Shaping a minibinder for a Paenibacillus PEGA domain-containing protein

The surface this binder covers on its target, a PEGA domain-containing protein from Paenibacillus, is a largely hydrophobic helical stretch bordered by loops that mix charged and nonpolar side chains. The binder is a 91-residue minibinder that meets it with helices 1 and 3. All structures and outcomes here are computed predictions, unconfirmed by experiment.

Target sequence: MNSQSLLELKRLSQFVNKLRDFKIIINDSEVGIIKDGNIKEIRLEPGEYEIYLKIDWCRSNKYRFTISENEKIKLECGSPLTGSRIIIPFLIFFYISIGKNRYLYIKKNND

Starting binder: MKETLEFIIKQFYKLHGKFGKLIAENASSSKMKKLQSEANELSIYAKKVYKEVENSDEDDEYKKALLFQLYNTIMLIAMLRFLIKIVLKNQ

Each trial modifies the current lead, meaning the best design so far, and its substitutions are carried forward only if it outperforms that lead.

Problem: Binder Y71, on helix 3, rests against target R85 and P89. What does the substitution Y71V do?

Solution: It underperforms the starting design in silico. Valine makes no steady target contact, and binder F68 also loses target I88. The smaller side chain is probably too short to span the gap.

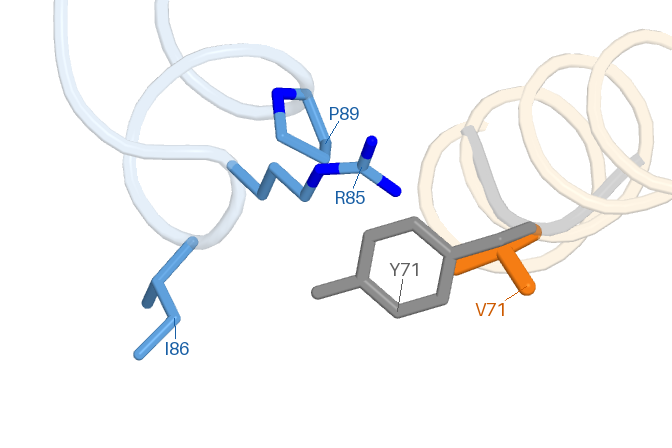
Y71V beside target R85, I86 and P89, with the old side chain in gray, the new one in orange and target residues in blue. Dashes in these pictures mark polar contacts in a single prediction; the text follows the consensus of the predictions, so the two can differ.

Problem: On helix 1, binder F12 lies against target F93 and I96. How does F12M fare?

Solution: The variant underperforms in silico and cannot be placed reliably on the target. Methionine is also hydrophobic, so the rigid, flat ring may be what suits this patch.

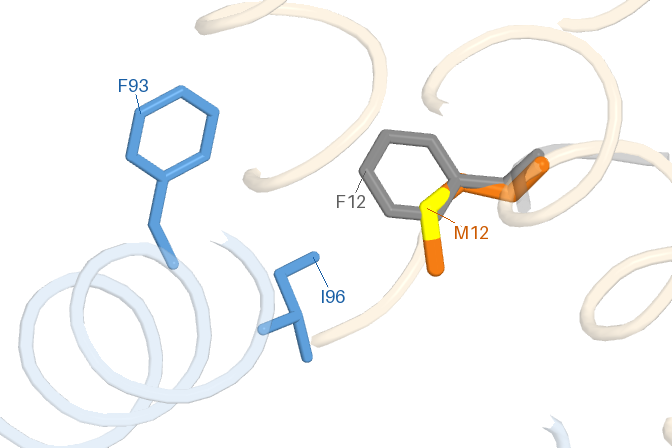
F12M with target F93 and I96.

Problem: Binder E6, on helix 1, forms a salt bridge with target R20 but sits near the similarly charged target D56. What follows from E6R?

Solution: The charge reversal underperforms in silico, and its binding arrangement is uncertain. Arginine might complement D56, but it likely turns attraction to R20 into repulsion.

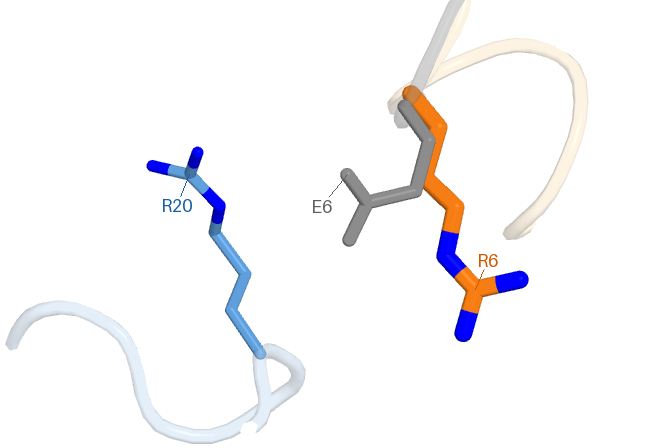
E6R next to target R20.

Problem: Binder A24, on helix 1, has no steady target contact, while L76, on helix 3, touches target I92 and F93. What happens with A24K and L76S?

Solution: Together they underperform in silico, leaving no dependable model of the complex. A small polar serine would plausibly cover the hydrophobic patch poorly, although A24K may contribute.

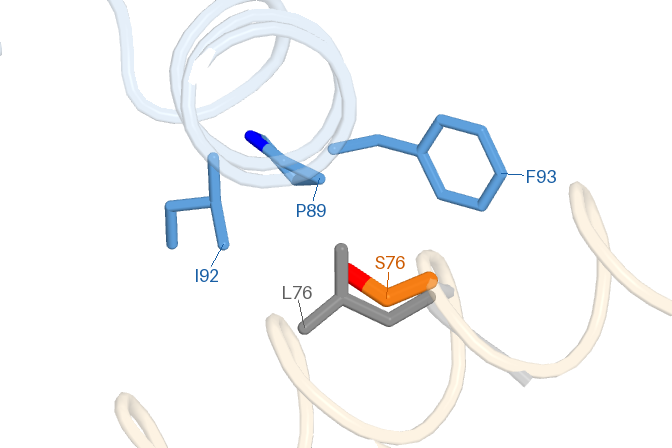
L76S facing target P89, I92 and F93.

Problem: Binder K10, on helix 1, only grazes target W57, and binder L76 meets target I92 and F93. How do K10F and L76F perform together?

Solution: This pair underperforms by a wide margin in silico, with no reliable placement. A ring at position 76 may crowd the target helix, but its effect cannot be separated from that of K10F.

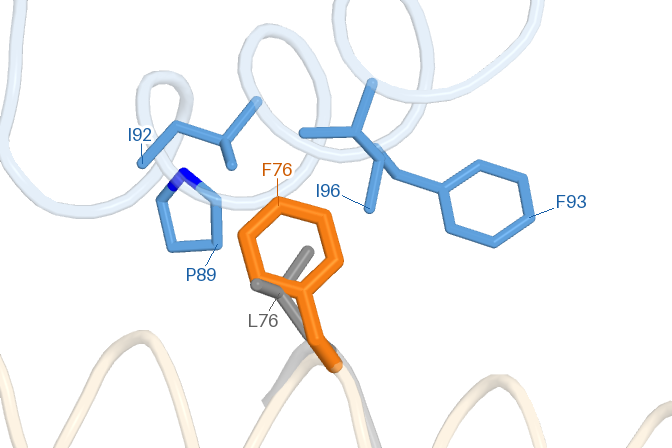
L76F among target P89, I92, F93 and I96.

Problem: Farther along helix 3, binder L83 leans on target F93. What comes of L83Y?

Solution: In silico, it underperforms the current lead. Tyrosine still touches F93, so the contacts do not explain the decline.

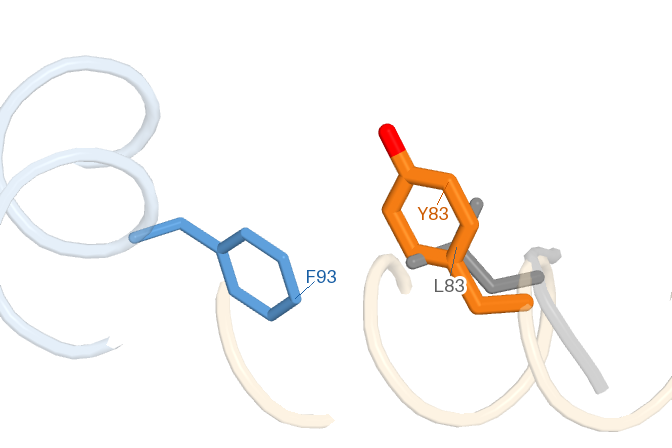
L83Y alongside target F93.

Problem: Binder E6 pairs its charge with target R20, close to target D56. What is the effect of E6Y?

Solution: The substitution underperforms in silico. Tyrosine lies against R20 without a salt bridge, and binder K2 loses both its hydrogen bond to the backbone of target L19 and its proximity to target K35. Taken with E6R, this suggests that pairing with R20 is worth having a negative charge near D56.

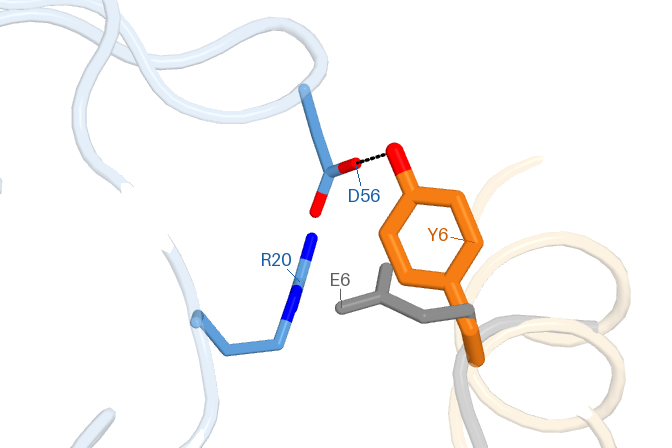
E6Y with target R20 and D56.

Problem: Binder M79, on helix 3, spreads across target P89, F90 and F93. How does M79I compare?

Solution: It outperforms the starting design in silico and becomes the current lead. Isoleucine keeps F90 and F93 but gives up P89. Elsewhere, binder Y71 gains a hydrogen bond to the backbone of target R85, while binder F68 loses target I88. The compact, less flexible side chain may fit the aromatic rings better and let helix 3 settle differently.

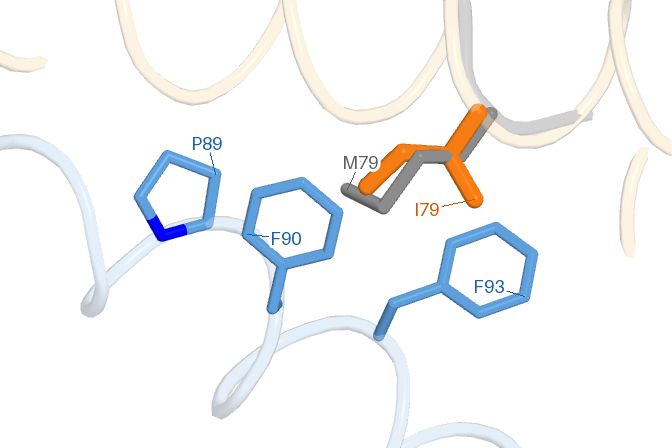
M79I opposite target P89, F90 and F93.

Problem: Binder K10 brushes target W57, and binder I79 sits against target F90 and F93. What do K10E and I79M bring?

Solution: The combination underperforms in silico, so K10 and I79 stay. E10 has no steady contact and M79 regains target P89, while binder Y71 loses its backbone hydrogen bond and binder F68 parts from target V16. Undoing the previous substitution probably explains some of the loss, though K10E is not tested alone.

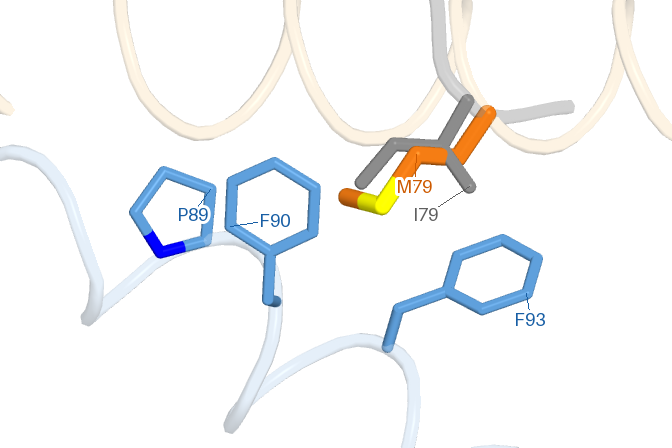
I79M with target P89, F90 and F93.

Problem: Binder Y62, on helix 3, covers L19 in a target loop. Where does Y62V leave the design?

Solution: The design underperforms the current lead in silico. Valine has no lasting contact with the target, suggesting that, as at position 71, reach matters.

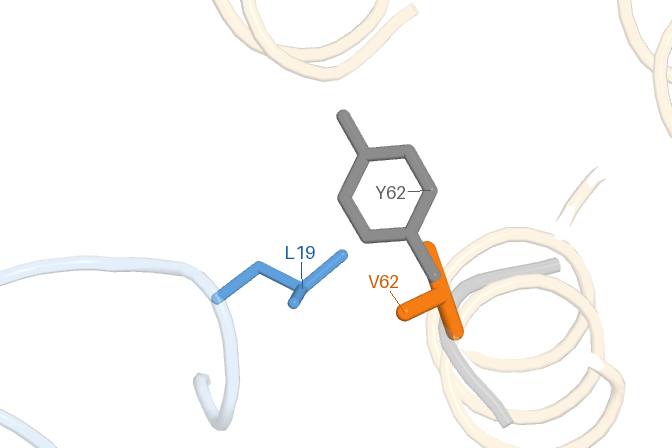
Y62V near target L19.

Problem: Binder H16, on helix 1, touches target F93, I96 and S97 and hydrogen bonds to that serine. What does H16D do?

Solution: It underperforms heavily in silico, and its position on the target is uncertain. A likely reason is the cost of stripping water from a short, charged side chain beside F93 and I96.

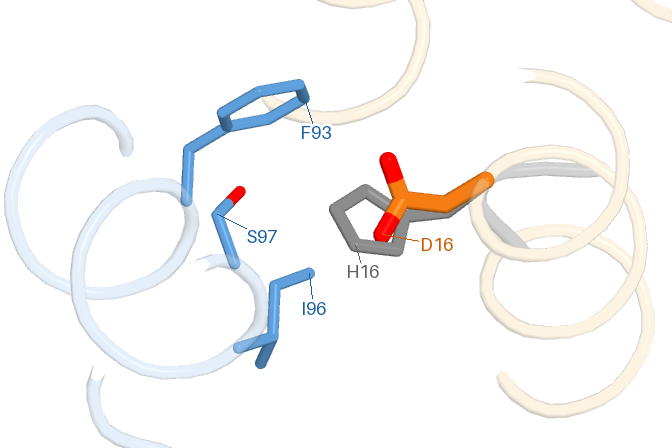
H16D, laid onto the earlier design's pose, with target F93, I96 and S97.

Problem: On helix 3, binder K64 touches target F15, while binder Y71 contacts target R85 and P89 and hydrogen bonds to the R85 backbone. How do K64N and Y71E fare?

Solution: In silico, the pair underperforms. N64 has no steady contact, E71 forms a salt bridge with R85, and binder L80 picks up target F93. These gains apparently fail to repay the lost packing and hydrogen bond, though neither substitution can be singled out.

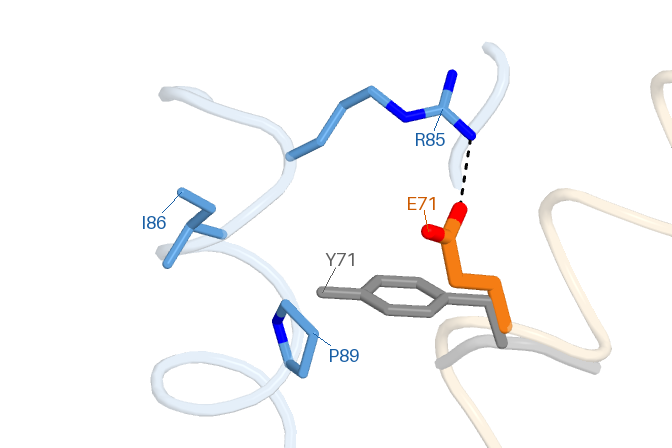
Y71E beside target R85, I86 and P89.

Problem: Binder K2, on helix 1, hydrogen bonds to the backbone of target L19, near the positive target K35. What changes with K2R?

Solution: The variant roughly matches the current lead in silico and is not carried forward. Arginine keeps the hydrogen bond and adds packing against L19, but remains near K35. The two side chains seem to do much the same job.

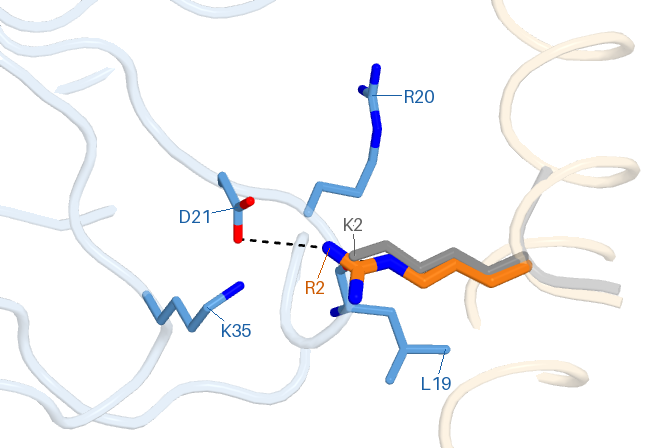
K2R with target L19, R20, D21 and K35.

Problem: Binder Q69, on helix 3, hydrogen bonds to the backbone of target F15, and binder L76 rests on target I92 and F93. What results from Q69E with L76V?

Solution: This design outperforms in silico, and both substitutions enter the current lead. E69 makes only light contact with target F15, N17 and K18, while V76 retains I92 and F93 and adds target P89. Valine may let the helices sit closer, and glutamate may suit the positively charged loop, but the gain belongs to the pair.

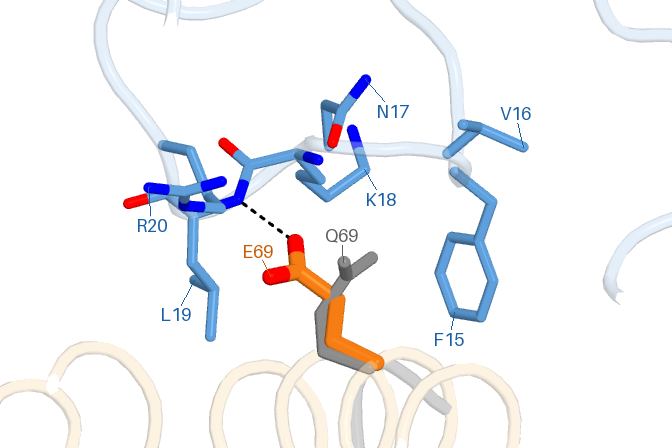
Q69E along the target loop from F15 to R20.

Problem: Binder V76 now nestles against target P89, I92 and F93. How does V76Y perform?

Solution: Tyrosine underperforms severely in silico, yielding no trustworthy arrangement of the complex. This substitution isolates position 76 and suggests too little room for an aromatic ring, consistent with the trial containing L76F.

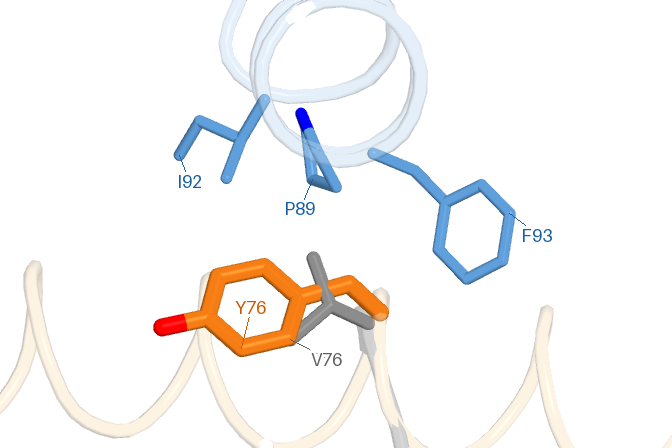
V76Y facing target P89, I92 and F93.

Problem: Binder E69 skims target F15, N17 and K18, and binder N72, a helical turn away, touches target I92. What happens with E69D and N72L?

Solution: The variant greatly underperforms the current lead in silico and has no reliable placement. Aspartate may be too short for the loop, or leucine may fit poorly where asparagine sits, but the trial cannot distinguish these possibilities.

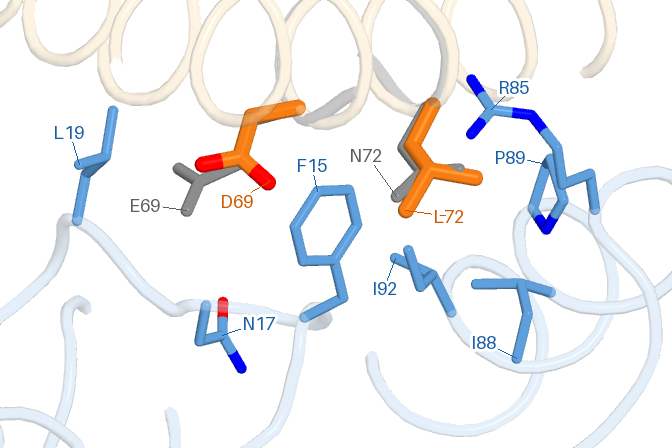
E69D and N72L, laid onto the earlier design's pose, with target residues including F15, N17, P89 and I92.

Problem: Binder H16 lies against target F93, I96 and S97, with a hydrogen bond to S97. What is the effect of H16F?

Solution: Phenylalanine outperforms histidine in silico and joins the current lead. It loses the hydrogen bond but keeps those neighbors and adds target W57. Meanwhile, binder K10 loses W57 and binder V76 loses target P89. Read alongside H16D, the result suggests that this site favors a nonpolar ring over hydrogen bonding or negative charge.

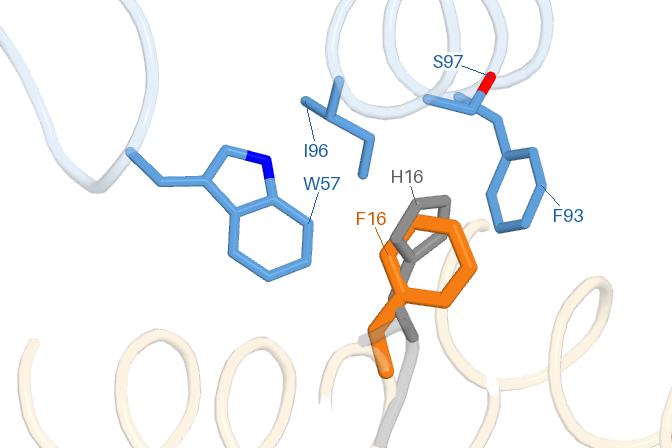
H16F among target W57, F93, I96 and S97.

The best design overall carries H16F, Q69E, L76V and M79I. It far outperforms the starting design in silico, and its interface is predicted with confidence.

Final binder: MKETLEFIIKQFYKLFGKFGKLIAENASSSKMKKLQSEANELSIYAKKVYKEVENSDEDDEYKKALLFELYNTIMVIAILRFLIKIVLKNQ

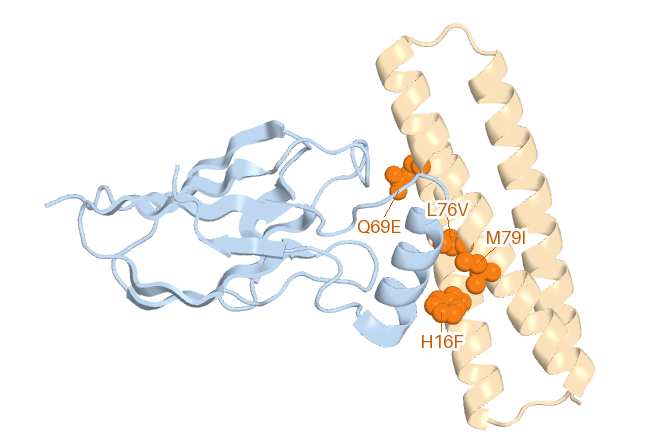
The final complex, with the target in pale blue, the binder in pale orange and side chains that differ from the start as orange spheres.

The predictions favor a closely fitted hydrophobic face around target F93. Binder helix 1 supplies aromatic rings at F12 and F16, with Y13 beside them against target D56, W57 and I96. Helix 3 supplies branched aliphatic side chains at V76, I79 and L83, although the evidence for valine comes paired with Q69E.

Around that core, the predictions favor reach and specific polar partners. Binder Y62 extends to target L19, binder Y71 to target R85 and P89, and binder E6 pairs with target R20. In the final model, binder E69 hydrogen bonds to the backbone of target N17. Lysine and arginine serve about equally at binder position 2.

On the binder, the predictions argue against aspartate at 16, methionine at 12, tyrosine at 76 or 83, shortening the tyrosines at 62 or 71, and removing the negative charge at 6. Serine or phenylalanine at 76, glutamate at 71, and E69D with N72L also look unfavorable, though only on the evidence of paired substitutions.